Biochemist: An aspartate stands out in one loop of this site, with a nanobody arginine paired to it. The target is an adenylyltransferase/cytidyltransferase family protein from Selenomonas montiformis.

Target sequence: MKISDVVAKHKKYHVGYIAGVFDLFHIGHLNMFKRAKEQCEYLIVGVVPDEDVIASKHTEPFVPFDERIEMVRSCRYVDEAVRIPVGYGDTDVAWRSLHFDVQFSGSDYEHDPVWLRKKEWLEERGSTMVFFPYTQSTSSTKLKKLIAERLI

Starting nanobody: QVQLQESGGGLVQAGGSLRLSCAASGNISNIYRSGWYRQAPGKEREFVASISSSDNTQYADSVKGRFTISRDNAKNTVYLQMNSLKPEDTAVYYCAVRSSIMTRGIRVTEYWGQGTQVTVSS

A model of the two together, with the target as the first chain:
Amino acid sequence: MKISDVVAKHKKYHVGYIAGVFDLFHIGHLNMFKRAKEQCEYLIVGVVPDEDVIASKHTEPFVPFDERIEMVRSCRYVDEAVRIPVGYGDTDVAWRSLHFDVQFSGSDYEHDPVWLRKKEWLEERGSTMVFFPYTQSTSSTKLKKLIAERLI
Amino acid sequence: QVQLQESGGGLVQAGGSLRLSCAASGNISNIYRSGWYRQAPGKEREFVASISSSDNTQYADSVKGRFTISRDNAKNTVYLQMNSLKPEDTAVYYCAVRSSIMTRGIRVTEYWGQGTQVTVSS
Repeated sequence: MKISDVVAKHKKYHVGYIAGVFDLFHIGHLNMFKRAKEQCEYLIVGVVPDEDVIASKHTEPFVPFDERIEMVRSCRYVDEAVRIPVGYGDTDVAWRSLHFDVQFSGSDYEHDPVWLRKKEWLEERGSTMVFFPYTQSTSSTKLKKLIAERLI
Repeated sequence: QVQLQESGGGLVQAGGSLRLSCAASGNISNIYRSGWYRQAPGKEREFVASISSSDNTQYADSVKGRFTISRDNAKNTVYLQMNSLKPEDTAVYYCAVRSSIMTRGIRVTEYWGQGTQVTVSS
């Protein structure tokens, strides 16, 4: 029995949502889920399918979708892992399908006009967006760069 | 499966106050968030305020500091206290609730009241 089960309904939000690729899963991803779960009673994580990663980033992810979503689904903080209903970053489509109360995002987007418009869109509908404070640690980009530099 | 009845609307002069009520009946045990939305003629419906079963509140920027949402669990009723009313607050105000059911995953449903008119004259 978790302490959170004893203190039901003390969390600020009911249904929380995170979207991402989660390629080369690492502690930064896990910490994001942990921080999100501290603020919501039920955490849904949307995982971007391979075809949408290829379309947006013009390269295949290192880890195929079925493995990426299984890693996400296995995290103790994740209540539900889903294939993202549309491409990464389509907050309006995800919201209409999932009806989450809050979307969590990293602080990299905190001042991005596109993401601030997504936040406004959610707030017009009684939901919101929360940007996590930035913590410099392992990232998929740093890992990919280190791997490329060391393959000589 | 959830019925919502709004009350407390009416005509008021600018600077005045009104209190809206939303009484919920039916299968209400799974309601986790209740709120108010409004729609002025020729405009889209917009969020006003909401309150969770844990008393966490959210307000639209246009009403912060003037409106207060609260609830009374014993009466299954949510209130919107509207102070310092302005003509631009004129709209039909709708009560809405979010309810969730756990099946193989979470399922969220929204229920809406029929609305109550608020008119603020200058």

Structural biologist: That is the target's Asp101, numbering sequentially along each chain, not by an antibody scheme. All structures and binding outcomes here come from computation, not experiment. Each step modifies the baseline, the best design so far.

Biochemist: Begin with Y32F/S52N. The binder's Tyr32, in CDR1, lies against the target's His14 and Asp101 and hydrogen-bonds to the latter. Ser52, in CDR2, has no lasting contact.

Structural biologist: Predicted affinity decreases sharply, and no reliable complex emerges. Losing the tyrosine hydroxyl may cost Asp101 a partner, but the larger Asn52 could also be responsible.

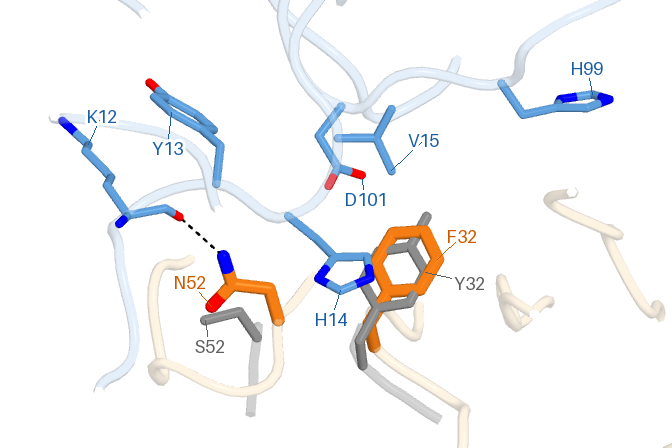
Y32F/S52N near the target's His14 and Asp101, with old side chains gray, new ones orange and target residues blue. Here and below, any dashes link polar atoms that lie close in one sampled model; some don't hold up in repeat predictions, and the text doesn't count them.

Biochemist: What about R98G? Arg98, in CDR3, forms that salt bridge with Asp101 and hydrogen-bonds to the target's Ser127 and Arg125 backbone.

Structural biologist: The variant is expected to be a much weaker binder, with no dependable pose. Glycine removes a side chain that links two parts of the target, and may loosen CDR3 too.

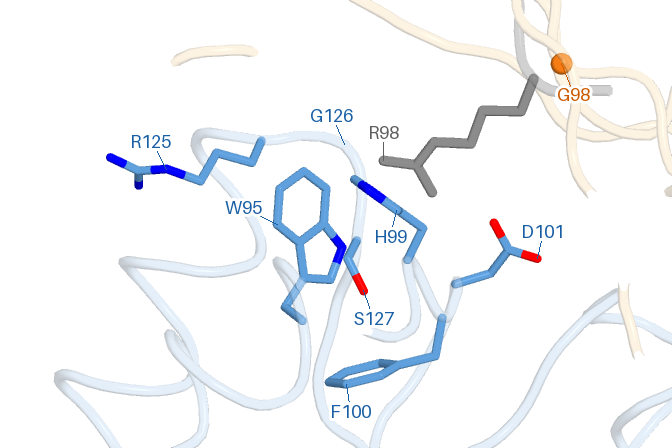
R98G with the target's Asp101, Arg125 and Ser127.

Biochemist: And R98I/E110Y? This replaces the same arginine, along with CDR3's Glu110, which grazes the target's Trp95 and His99.

Structural biologist: It is far less likely to bind, by the model, and its placement is uncertain. Isoleucine offers bulk without charge or side-chain hydrogen bonds, so Arg98's polar tip probably matters, though Tyr110 may contribute to the loss.

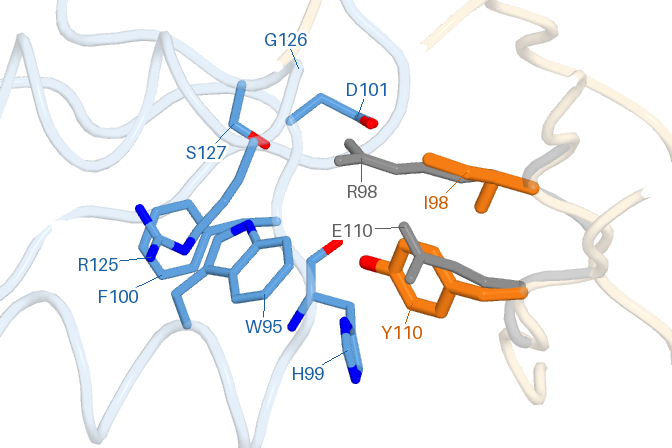
R98I/E110Y laid onto the baseline pose, near the target's Trp95, His99 and Asp101.

Biochemist: M102I/I106L changes two CDR3 residues resting on the target's Tyr42. The Ile106 backbone also hydrogen-bonds to the target's Glu80.

Structural biologist: The pair is predicted to diminish binding greatly, leaving no trustworthy pose. Both replacements stay hydrophobic, so shape may matter beside Tyr42, but I cannot separate their effects.

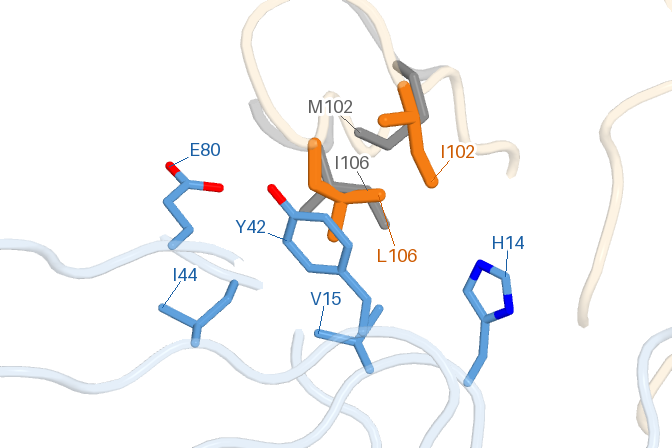
M102I/I106L with the target's His14, Tyr42 and Glu80.

Biochemist: Next is S54K/E110P. CDR2's Ser54 only brushes the target's His10, Lys11 and Glu41, and Glu110 has its light contacts with Trp95 and His99.

Structural biologist: Predicted affinity decreases steeply, without a convincing complex. Such faint contacts do not explain it. The new lysine might be repelled by Lys11, or proline might distort the base of CDR3.

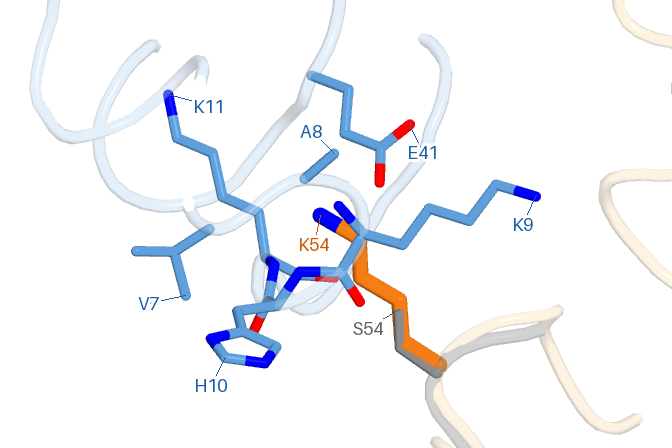
S54K laid onto the baseline pose, near the target's His10, Lys11 and Glu41.

Biochemist: How about S52A/Q58D in CDR2? Ser52 has no stable partner, while Gln58 hydrogen-bonds to the backbone of the target's Ser127.

Structural biologist: This is expected to be a far weaker binder, and the model cannot place it reliably. An acid near the target's Glu123 may be unfavorable, although Ala52 could share the blame.

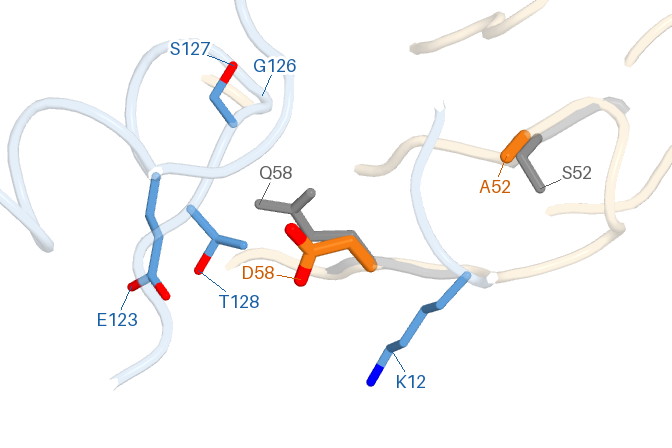
S52A/Q58D laid onto the baseline pose, near the target's Lys12, Glu123 and Ser127.

Biochemist: Then R33K, in CDR1. Arg33 makes only glancing contact with the target's Lys12, Asp101 and Gly126.

Structural biologist: Predicted affinity increases, and this becomes the baseline. Lys33 forms a salt bridge with Asp101 and a hydrogen bond to the Gly126 backbone, perhaps because its smaller tip fits between them. The binder's Ser54 and Arg98 gain hydrogen bonds to the backbones of Lys11 and His99, respectively, and Gln58 settles against Gly126. Meanwhile its Tyr32 lets go of Asp101, and framework Tyr37 loses a hydrogen bond to the target's Arg125.

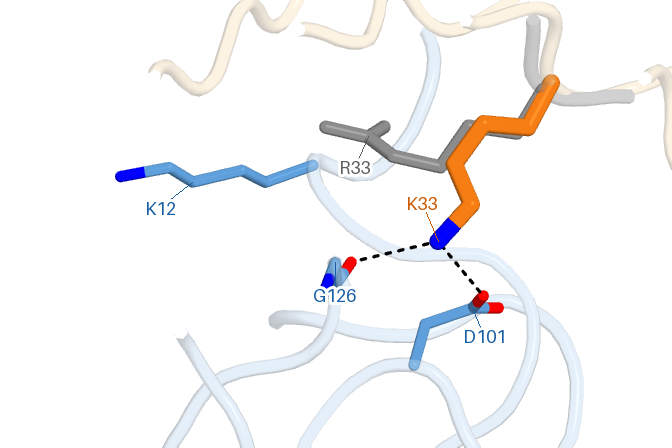
R33K with the target's Lys12, Asp101 and Gly126.

Biochemist: What does N56R/G105R do? CDR2's Asn56 leans on the target's Lys12, and CDR3's Gly105 skims Tyr42 and Glu80.

Structural biologist: It is predicted to diminish binding. Arg105 gains a salt bridge with Glu80, but Arg56 puts positive charge against Lys12, and Ser54 loses its bond to Lys11. The repulsion plausibly outweighs the new pairing.

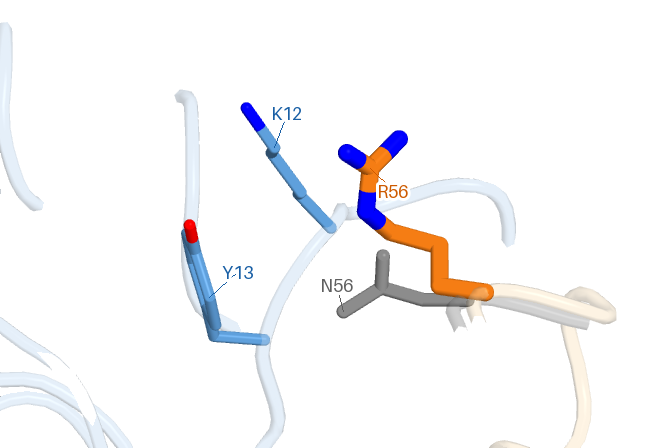
N56R beside the target's Lys12 and Tyr13.

Biochemist: And S53R/G105R? The same glycine near Glu80 changes, now with CDR2's Ser53, which has no persistent contact.

Structural biologist: This design is more likely to bind, by the model, and both replacements enter the baseline. Arg53 lies against the target's His10 and hydrogen-bonds to it, while Arg105 again pairs with Glu80. Long side chains seem to reach partners that small ones miss, though neither earns the credit alone. The result also points to Arg56 as the previous step's problem.

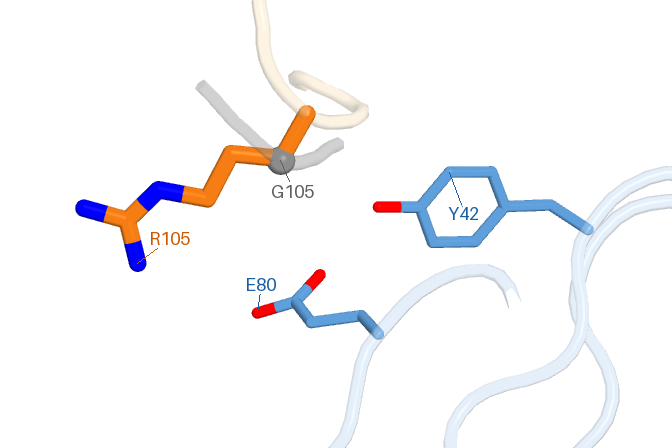
G105R with the target's Tyr42 and Glu80.

Biochemist: Consider Q58M alone. Gln58 touches the target's Gly126 and hydrogen-bonds to the Ser127 backbone.

Structural biologist: Predicted affinity is about the same, so the baseline stands. Met58 spreads over Glu123, Gly126 and Ser127, and that packing apparently makes up for the lost hydrogen bond.

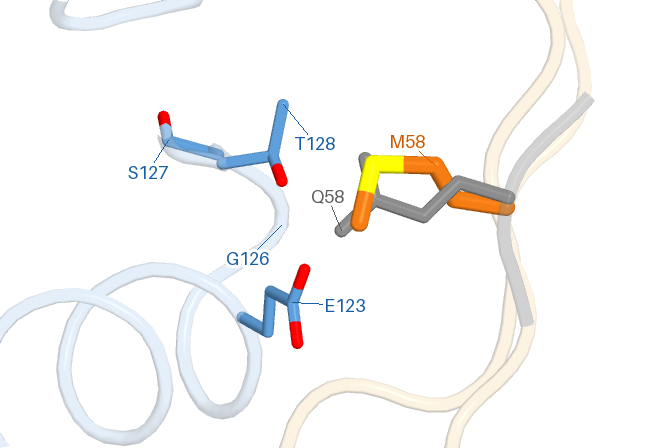
Q58M with the target's Glu123, Gly126 and Ser127.

Biochemist: What about N56L/Q58M, making that replacement while also changing the asparagine against the target's Lys12?

Structural biologist: The pair is predicted to boost binding and becomes the baseline. Leu56 contacts both Lys12 and Tyr13, and Met58 packs as before. Framework Phe47 gains contact with the target's Glu124, while Ser54 loses its Lys11 bond and rests on Lys12. Since Q58M alone is neutral, leucine probably makes the difference, at least alongside Met58. It can cover the hydrocarbon part of lysine without bringing a like charge.

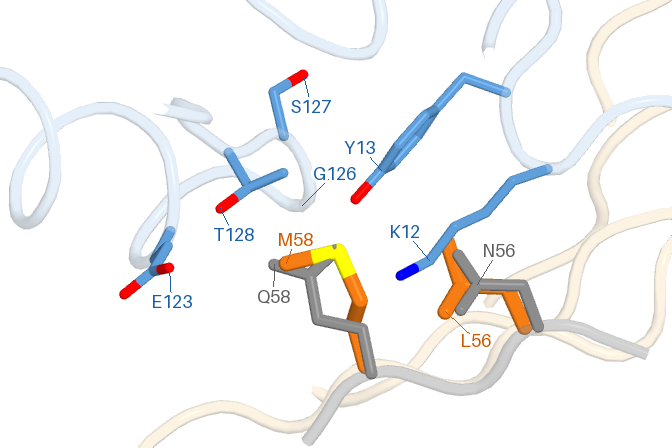
N56L/Q58M with the target's Lys12, Tyr13, Glu123, Gly126 and Ser127.

Biochemist: In CDR3 there is M102T/R104G. Met102 now contacts the target's His14 and Tyr42, while Arg104 just grazes Tyr42.

Structural biologist: Predicted binding hardly changes, and neither replacement is kept. Thr102 retains Tyr42 but loses His14, and Gly104 remains marginal. That His14 contact appears dispensable.

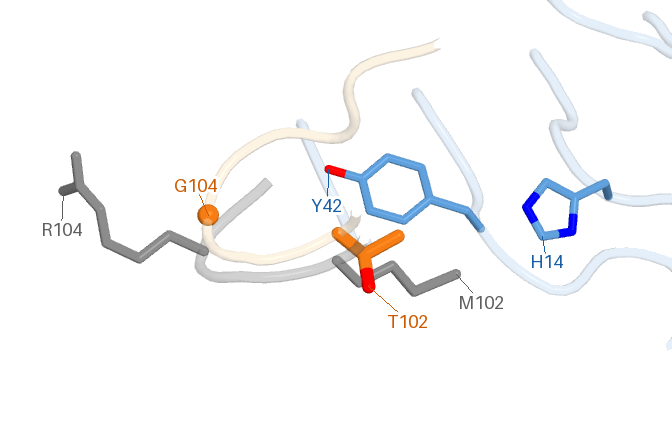
M102T/R104G near the target's His14 and Tyr42.

Biochemist: And M102T/R107I? It replaces the same methionine, plus CDR3's Arg107, which has no regular partner.

Structural biologist: It is about as likely to bind as the baseline, by the model, and is not carried forward. Thr102 again touches Tyr42, and Ile107 finds no partner. Tolerance of a branched residue at 102 hints that I106L causes the earlier loss, although the baseline differs.

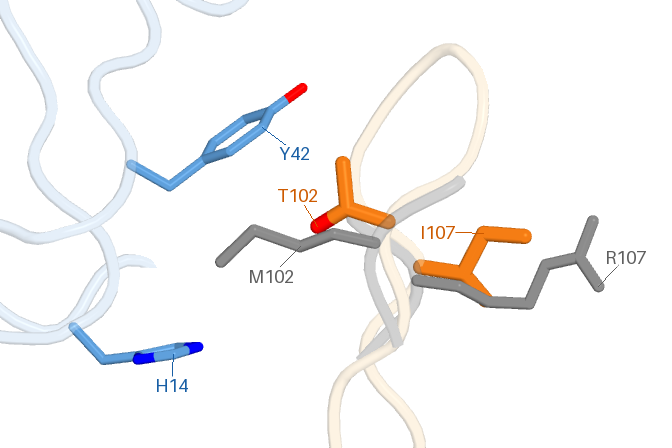
M102T/R107I near the target's His14 and Tyr42.

Biochemist: S99T/T103I alters two CDR3 residues with no sustained target contact.

Structural biologist: Predicted affinity is essentially unchanged, and the baseline stays. Neither new side chain engages the target, which probably explains the indifference.

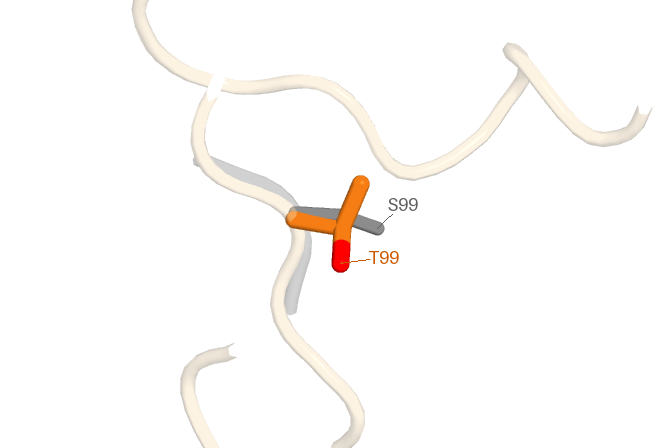
S99T, with no target residue close enough to be drawn.

Biochemist: What of S54I/R105W? Ser54 now rests on the target's Lys12 and hydrogen-bonds to its backbone, and Arg105 pairs with Glu80.

Structural biologist: The variant is expected to be a weaker binder. Ile54 contacts His10 and Lys12, and Trp105 lies on Glu80, but the hydrogen bond and salt bridge are gone. Nonpolar bulk seems a poor substitute at one or both positions.

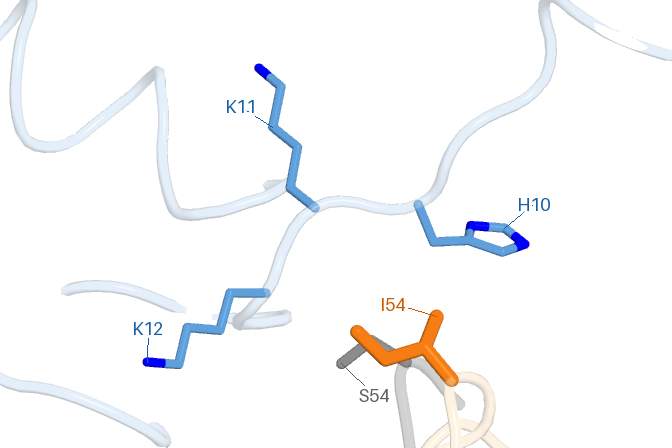
S54I with the target's His10, Lys11 and Lys12.

Biochemist: And M58E/R105D? Met58 covers the target's Glu123, Gly126 and Ser127, while Arg105 has its salt bridge to Glu80.

Structural biologist: Predicted affinity decreases drastically, and no credible pose remains. Each replacement would bring an acid near a target glutamate, so repulsion is a likely cause, at either site or both.

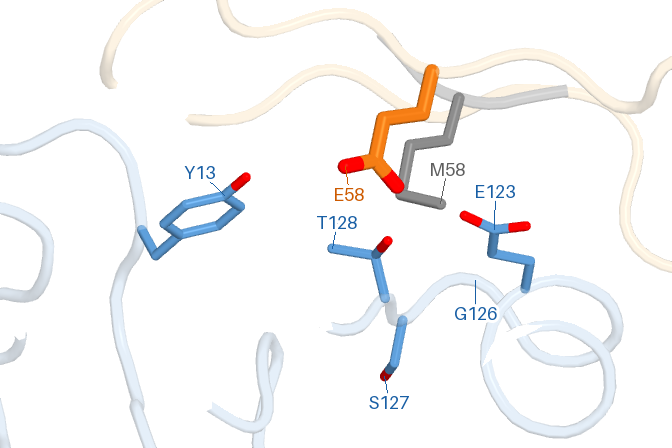
M58E near the target's Glu123, Gly126 and Ser127.

Biochemist: Which design comes out best overall?

Structural biologist: The one carrying R33K/S53R/N56L/Q58M/G105R. It is expected to be a much stronger binder than the starting nanobody, and its interface is modelled with confidence.

Final sequence: QVQLQESGGGLVQAGGSLRLSCAASGNISNIYKSGWYRQAPGKEREFVASISRSDLTMYADSVKGRFTISRDNAKNTVYLQMNSLKPEDTAVYYCAVRSSIMTRRIRVTEYWGQGTQVTVSS

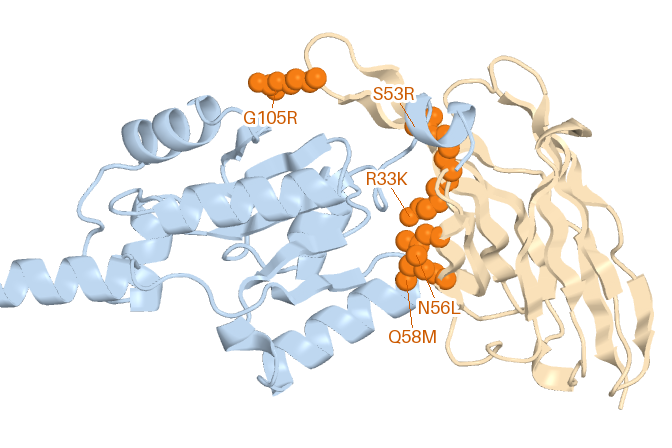
The whole final complex, with the target pale blue, the binder pale orange and side chains that differ from the start as orange spheres.

Biochemist: So what does this target want from a binder?

Structural biologist: The predictions favor positive partners for its acids: the binder's Lys33 and Arg98 at Asp101, and Arg105 at Glu80. Along the target's His10 to His14 loop, they favor long Arg53, small polar Ser54 and hydrophobic Leu56, with Tyr32 and Ser100 retained at His14. The binder's Phe47 and an uncharged residue at 58 cover the stretch from Glu123 to Ser127, while Ile106 and either methionine or threonine at 102 meet Tyr42.

They argue against removing Arg98 and, less certainly because those replacements come in pairs, against positive charge at 54 or 56, acids at 58 or 105, and trading the polar contacts at 54 and 105 for bulk.